# Nanobody substitutions against an Hpt domain-containing protein

Target, from Rhabdonatronobacter sediminivivens: METSGNHSDEPGFCRESLEEFVSVMGEARASEWLDALAERLSSAFEDRNGDPSEIRNMAHSTVSRAGTLGFMELANRCAKLEQAITRRRNYVEELEDVRDEARRVMNVLSRLRVDLKREMRPDDD

Starting nanobody (VHH): EVQLVESGGGLVQPGGSLRLSCTASGMIDIIPSMGWYRQAPGNQRELAATIGLLGRITYADSVKGRFTISRDKNTVYLQMNSLKPEDTAVYYCHLRELNLGAEYLDYWGQGTQVTVSS

Predicted complex (target, then binder):
Amino acid sequence: METSGNHSDEPGFCRESLEEFVSVMGEARASEWLDALAERLSSAFEDRNGDPSEIRNMAHSTVSRAGTLGFMELANRCAKLEQAITRRRNYVEELEDVRDEARRVMNVLSRLRVDLKREMRPDDD
Amino acid sequence: EVQLVESGGGLVQPGGSLRLSCTASGMIDIIPSMGWYRQAPGNQRELAATIGLLGRITYADSVKGRFTISRDKNTVYLQMNSLKPEDTAVYYCHLRELNLGAEYLDYWGQGTQVTVSS
């Protein structure tokens, strides 16, 4: 049994997860999921004074998609935000952590989407 | 930090076959493309074949139908059939990374010589 409980050992991104998703689900589905994540992150979590229940729901739905696509730090921060709201704690710090990581992931996705558009164009040889 | 280890080059007669392989190691984030470029004496380095994240393959016109690229995780292969003297070149493995800082990084192998005797 591998030792557990060491938080500093977990990678922020898991390339194997992304590549496995593409392999299993195919090009079209993978592209749709990456686009959907990018669109979610472009506007999610921006309102600090928003309804905590809505923020929790956004965090919850983002954990699975981000994790499946390999964005493990984003998934982890979203899980912590969801937990803080569920436990009725002050969640300002967790929300800022999610916003910071979402911005970084969005920057990566915006570049990756350009590359993927070129892959999907029929006129590219 | 990232290292590309190439193998499979050599000397063959026209009409022969070679299989190149390249394995990437190190801490690598997203790989939008991986593939092979080649450089003949006196020429610029040119694309031979690449494979993208979604599996799209691009071949140079001069190798279509004769070369086949494939990828298994961090390893890319180039099967070269029906080799011609014109294919004589140093073949370089190439990997393009998109890191989590949203920066592109390009990595090159040291090159492996392919010689097709006339």

The site is mostly helical, with hydrophobic target residues (F13, V22, V108, L112, L116) alongside charged ones (R15, E19, R111, D115, E119). The binder starts with CDR1 near target F13 and R15, CDR2 at L116 and E119, and CDR3 over V108 and R111. Numbering is sequential along each chain, not by an antibody scheme. All structures and outcomes here are computed, not measured.

## Round 1: L54S and I57M

L54S and I57M, both in CDR2, give a large predicted loss. Binder L54 lies against target V22, E27, L116, E119 and M120, while I57 has no lasting contact. The variant cannot be placed reliably. Losing leucine's nonpolar bulk is a plausible cause, though the substitutions are not separated.

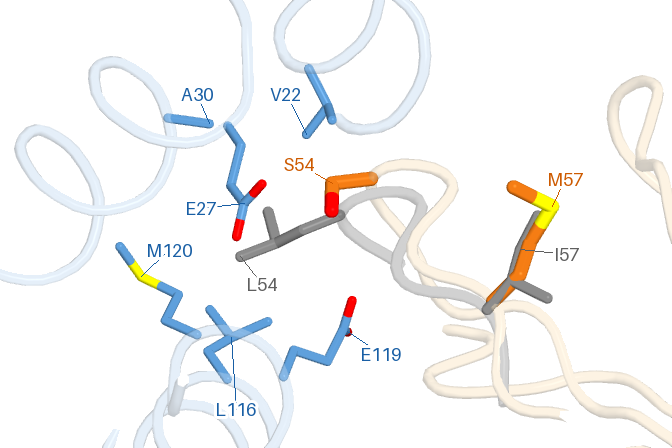
L54S and I57M overlaid on the earlier pose near target V22, L116 and M120, with old side chains gray, new ones orange and target residues blue. Each close-up shows one of several predicted models, with close polar atoms joined by dashes; only those that persist from model to model count as bonds in the text.

## Round 2: A102G

A102G in CDR3 ranks far worse than the starting design. The alanine rests on target N107 and V108, and its backbone hydrogen-bonds to R111. With glycine, no dependable complex emerges, perhaps because the methyl contact is gone and the loop is more flexible.

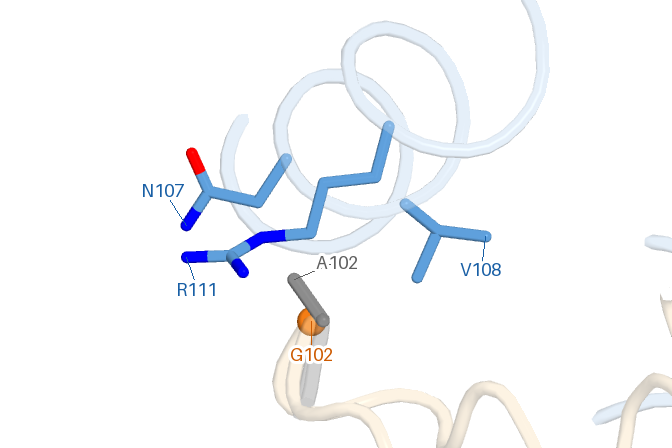
A102G beside target N107, V108 and R111.

## Round 3: T58V and A102V

The calculation strongly disfavors T58V in CDR2 combined with A102V in CDR3. Binder T58 has no steady contact, whereas A102 sits directly against the target helix. The variant's placement is uncertain, so crowding by the branched V102 is only an inference.

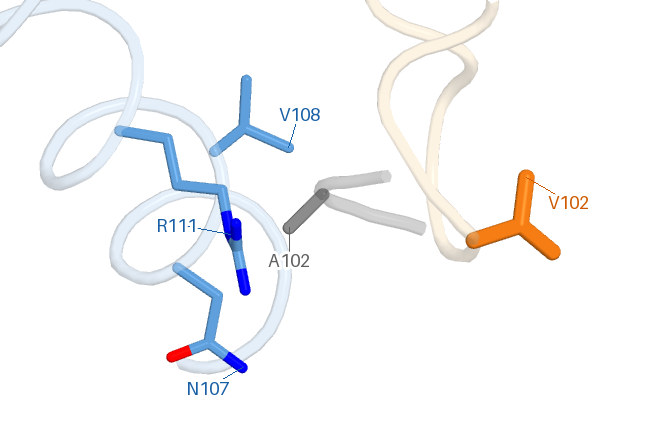
A102V overlaid on the earlier pose, with target N107, V108 and R111.

## Round 4: T58H

T58H leaves the ranking essentially unchanged. Neither threonine nor histidine holds a target contact at this CDR2 position, which probably explains the tolerance. The starting sequence remains the best design so far.

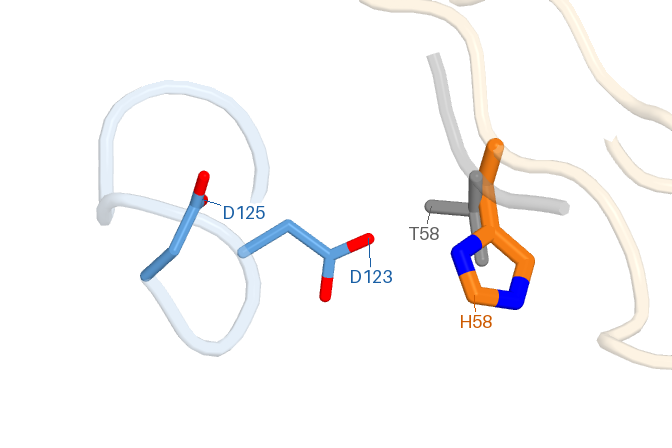
T58H with target D123 and D125.

## Round 5: D29V and L54Y

D29V in CDR1 with L54Y in CDR2 is superior by the score, and both carry forward. Binder D29 only grazes target F13 and R15; V29 settles against F13 and makes a backbone hydrogen bond to R15. Binder Y54 keeps leucine's contacts, reaches target A30 and S31, and hydrogen-bonds to the backbone of E27 and S31. Valine suits an aromatic neighbor, and tyrosine offers a broad ring with a polar tip, so either could supply the gain.

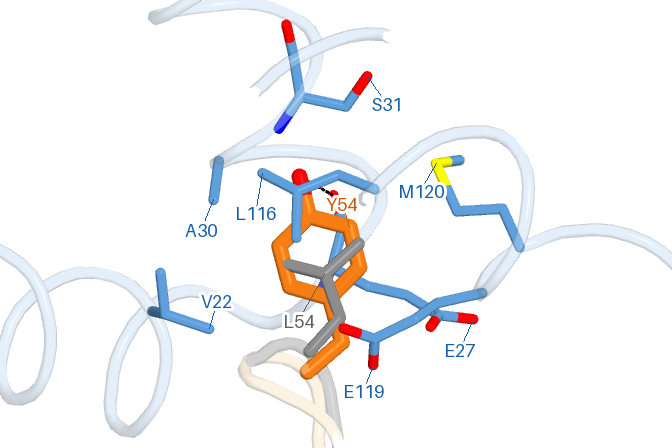
L54Y among target V22, E27, A30, S31, L116, E119 and M120.

## Round 6: M27S and I28E

M27S and I28E in CDR1 rank far worse than the best design so far. Binder M27 brushes target P11, and I28 makes a backbone hydrogen bond to target R15. The variant has no trustworthy placement. These modest contacts do not readily explain the loss; two polar replacements may alter the loop's shape.

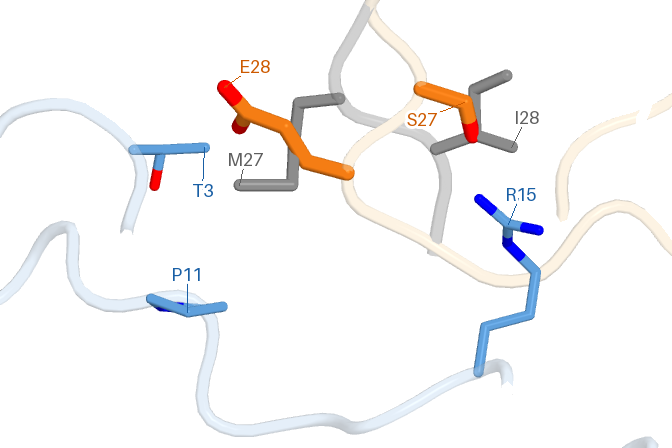
M27S and I28E overlaid on the earlier pose, with target T3, P11 and R15.

## Round 7: I31F and N99T

Pairing I31F in CDR1 with N99T in CDR3 is computed to be unfavorable. Binder position 31 still leans on target R15, and 99 still skims target V108. However, binder I28 and V29 lose their backbone hydrogen bonds to R15, and I30 leaves target L112. The larger ring may displace CDR1, although N99T could contribute.

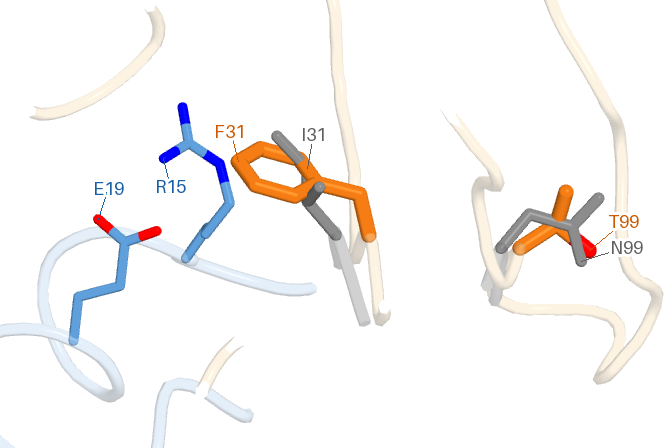
The I31F and N99T variant, with target R15 and E19.

## Round 8: I30M

I30M in CDR1 produces a large predicted loss. Isoleucine nestles among target F13, L18 and L112; methionine keeps F13 and L112 but trades L18 for V108. Both are hydrophobic, so the patch appears to prefer isoleucine's compact, branched shape.

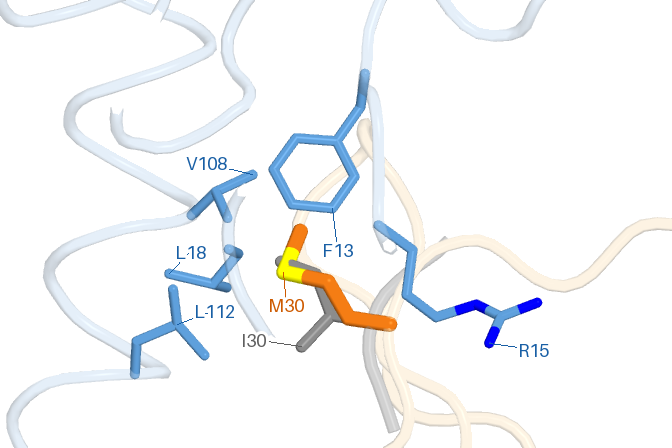
I30M among target F13, L18, V108 and L112.

## Round 9: Y54H and Y104L

With Y54H in CDR2 and Y104L in CDR3, the design is far inferior by the score. Binder Y54 bridges the target surfaces around V22 and L116, while Y104 contacts and hydrogen-bonds to target D115 and R111, the latter bond through its backbone. The variant finds no reliable position. Histidine is smaller and more polar, and leucine has no hydroxyl, so either could be responsible.

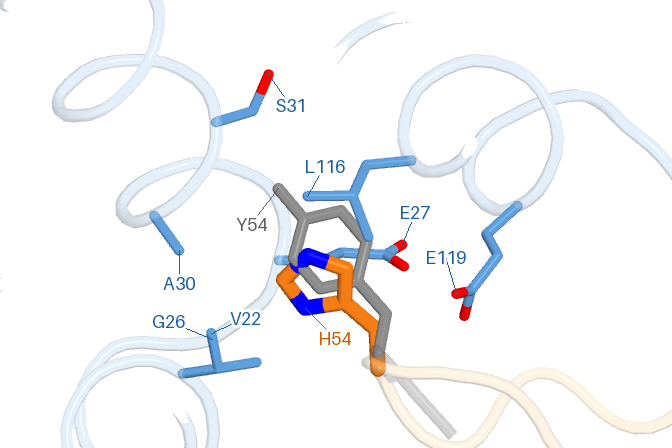
Y54H overlaid on the earlier pose, with target V22, E27, S31, L116 and E119.

## Round 10: A102V

A102V alone is strongly disfavored by the calculation. Alanine's fit against target N107, V108 and R111 gives way to an ill-defined complex. Since glycine also fares badly, this spot seems to need a methyl group and to have little room for more.

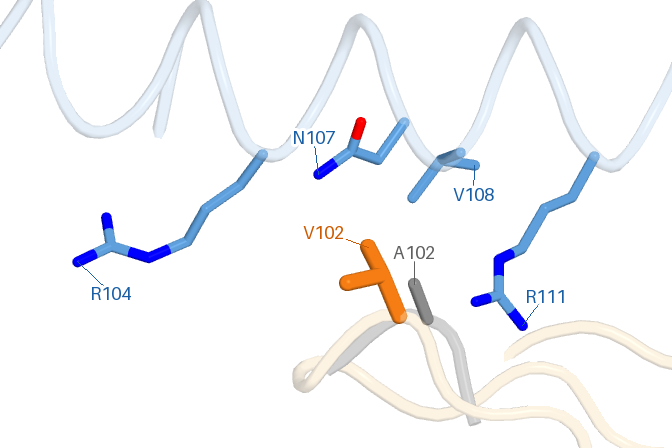
A102V beside target R104, N107, V108 and R111.

## Round 11: L100M

L100M in CDR3 brings a predicted gain and is kept. Leucine contacts target F13, while methionine reaches both F13 and V108. Its longer, flexible chain probably spans this hydrophobic surface more easily.

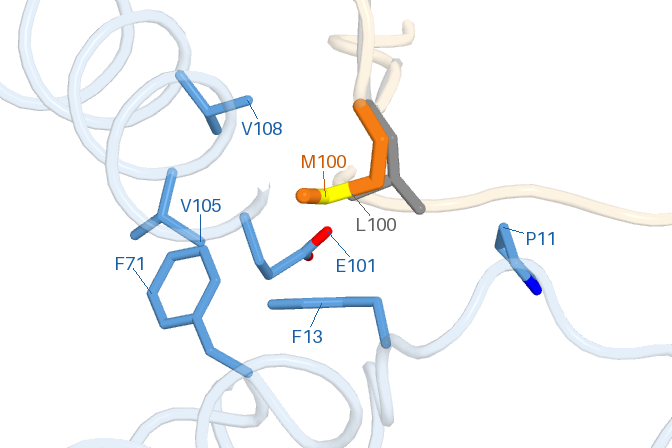
L100M near target F13, F71, V105 and V108.

## Round 12: P32L and R56K

P32L in CDR1 and R56K in CDR2 together rank better, and both join the best design so far. Binder P32 only brushes target D115 and E119, whereas L32 rests against D115. Binder K56 preserves arginine's contact and backbone hydrogen bond with target E119, moves the salt bridge from D124 to D123, and hydrogen-bonds to the R121 backbone. Fuller packing, a better fit to the acidic tail, or both may be at work.

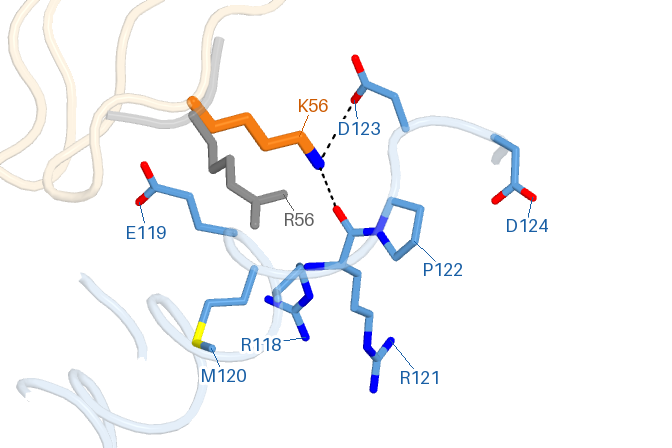
R56K beside target E119, R121, D123 and D124.

## Round 13: I28F and M100A

I28F in CDR1 with M100A in CDR3 is inferior by the score. Binder F28 loses the backbone hydrogen bond to target R15. Binder M100 by now touches target F13, F71, R104 and V108, but alanine scarcely reaches the last two. Either lost interaction could account for the result.

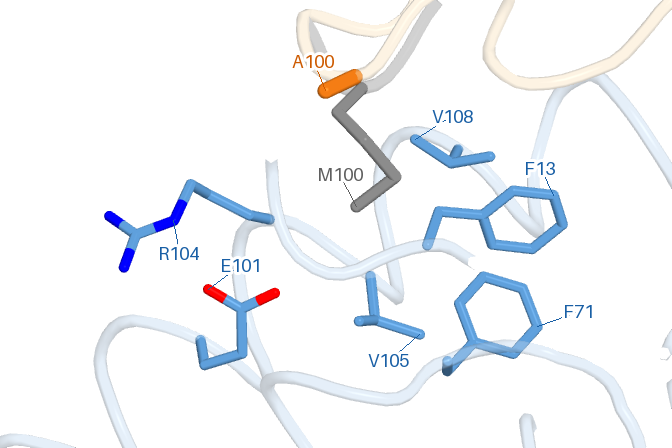
M100A with target F13, F71, R104 and V108.

## Round 14: G26L and G52E

G26L in CDR1 plus G52E in CDR2 is computed to be highly unfavorable. Binder position 26 loses a faint contact with target N6, and E52 presses a negative charge against target E119. Binder L53 also loses its backbone hydrogen bond to E119, and Y54 loses contact with target M120 and its bond to the S31 backbone. Charge repulsion unsettling CDR2 is a likely explanation, though G52E is not tested alone.

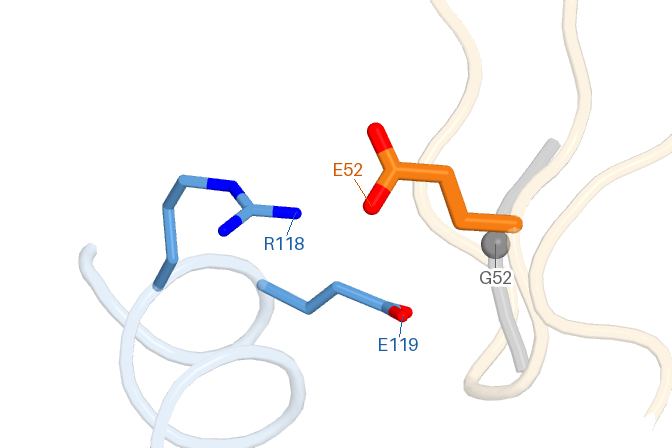
G52E beside target R118 and E119.

## Round 15: Y54F and Y104K

Y54F in CDR2 and Y104K in CDR3 give a predicted loss. Lacking the hydroxyl, binder F54 loses the hydrogen bonds to target S31 and shifts toward L34 and L112, while binder L53 leaves target L116. Binder K104 forms a salt bridge with target D115 but sits near the positive R111 and R118, which may offset that benefit. The two effects cannot be separated.

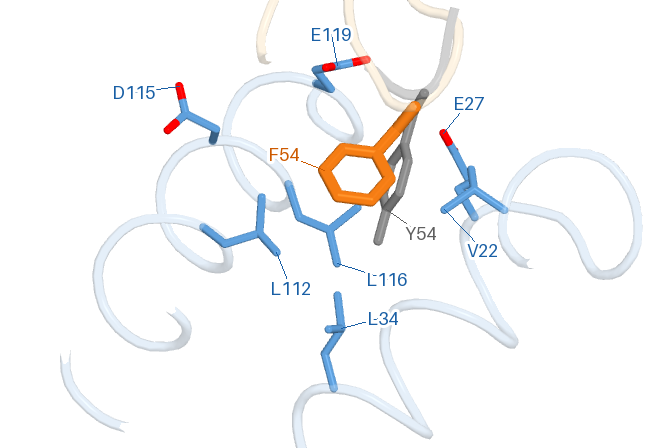
Y54F among target V22, L34, L112, L116 and E119.

## What the target wants

The best design overall comes from round 12. It carries D29V, P32L, L54Y, R56K and L100M, ranks far better than the start, and has a confidently predicted interface.

Final nanobody: EVQLVESGGGLVQPGGSLRLSCTASGMIVIILSMGWYRQAPGNQRELAATIGLYGKITYADSVKGRFTISRDKNTVYLQMNSLKPEDTAVYYCHLRELNMGAEYLDYWGQGTQVTVSS

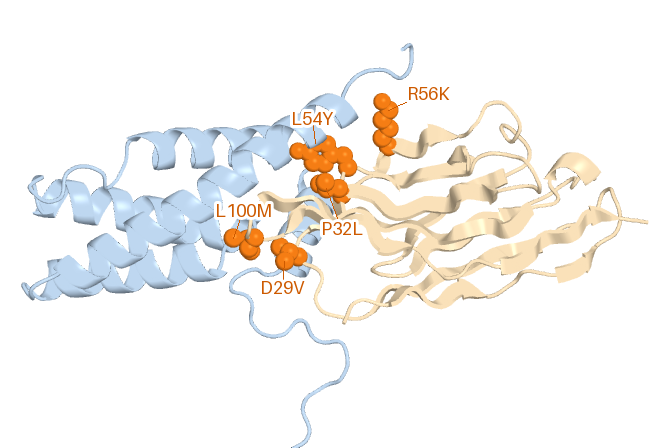
The final complex, with the target pale blue, the binder pale orange and side chains that differ from the start as orange spheres.

The predictions favor closely fitted nonpolar side chains over target F13, V108 and L112: branched isoleucine at binder position 30, flexible methionine at 100 and small alanine at 102, each supported by single substitutions. Binder L98 also covers this surface, while framework R71 and N74 pair with target E19 and R15; these three are untested.

Evidence from paired substitutions favors nonpolar residues at binder positions 29 and 32, lysine at 56 near the target's acidic tail, and tyrosines at 54 and 104, which combine packing with hydrogen bonds. The favored designs also preserve backbone hydrogen bonds from CDR1 to target R15 and from CDR2 to target E119.

The calculation disfavors glycine or valine at binder position 102 and methionine at 30. Less certainly, it argues against shrinking 54 or 100, replacing I28, enlarging 31, or placing like charges beside target E119 or R111.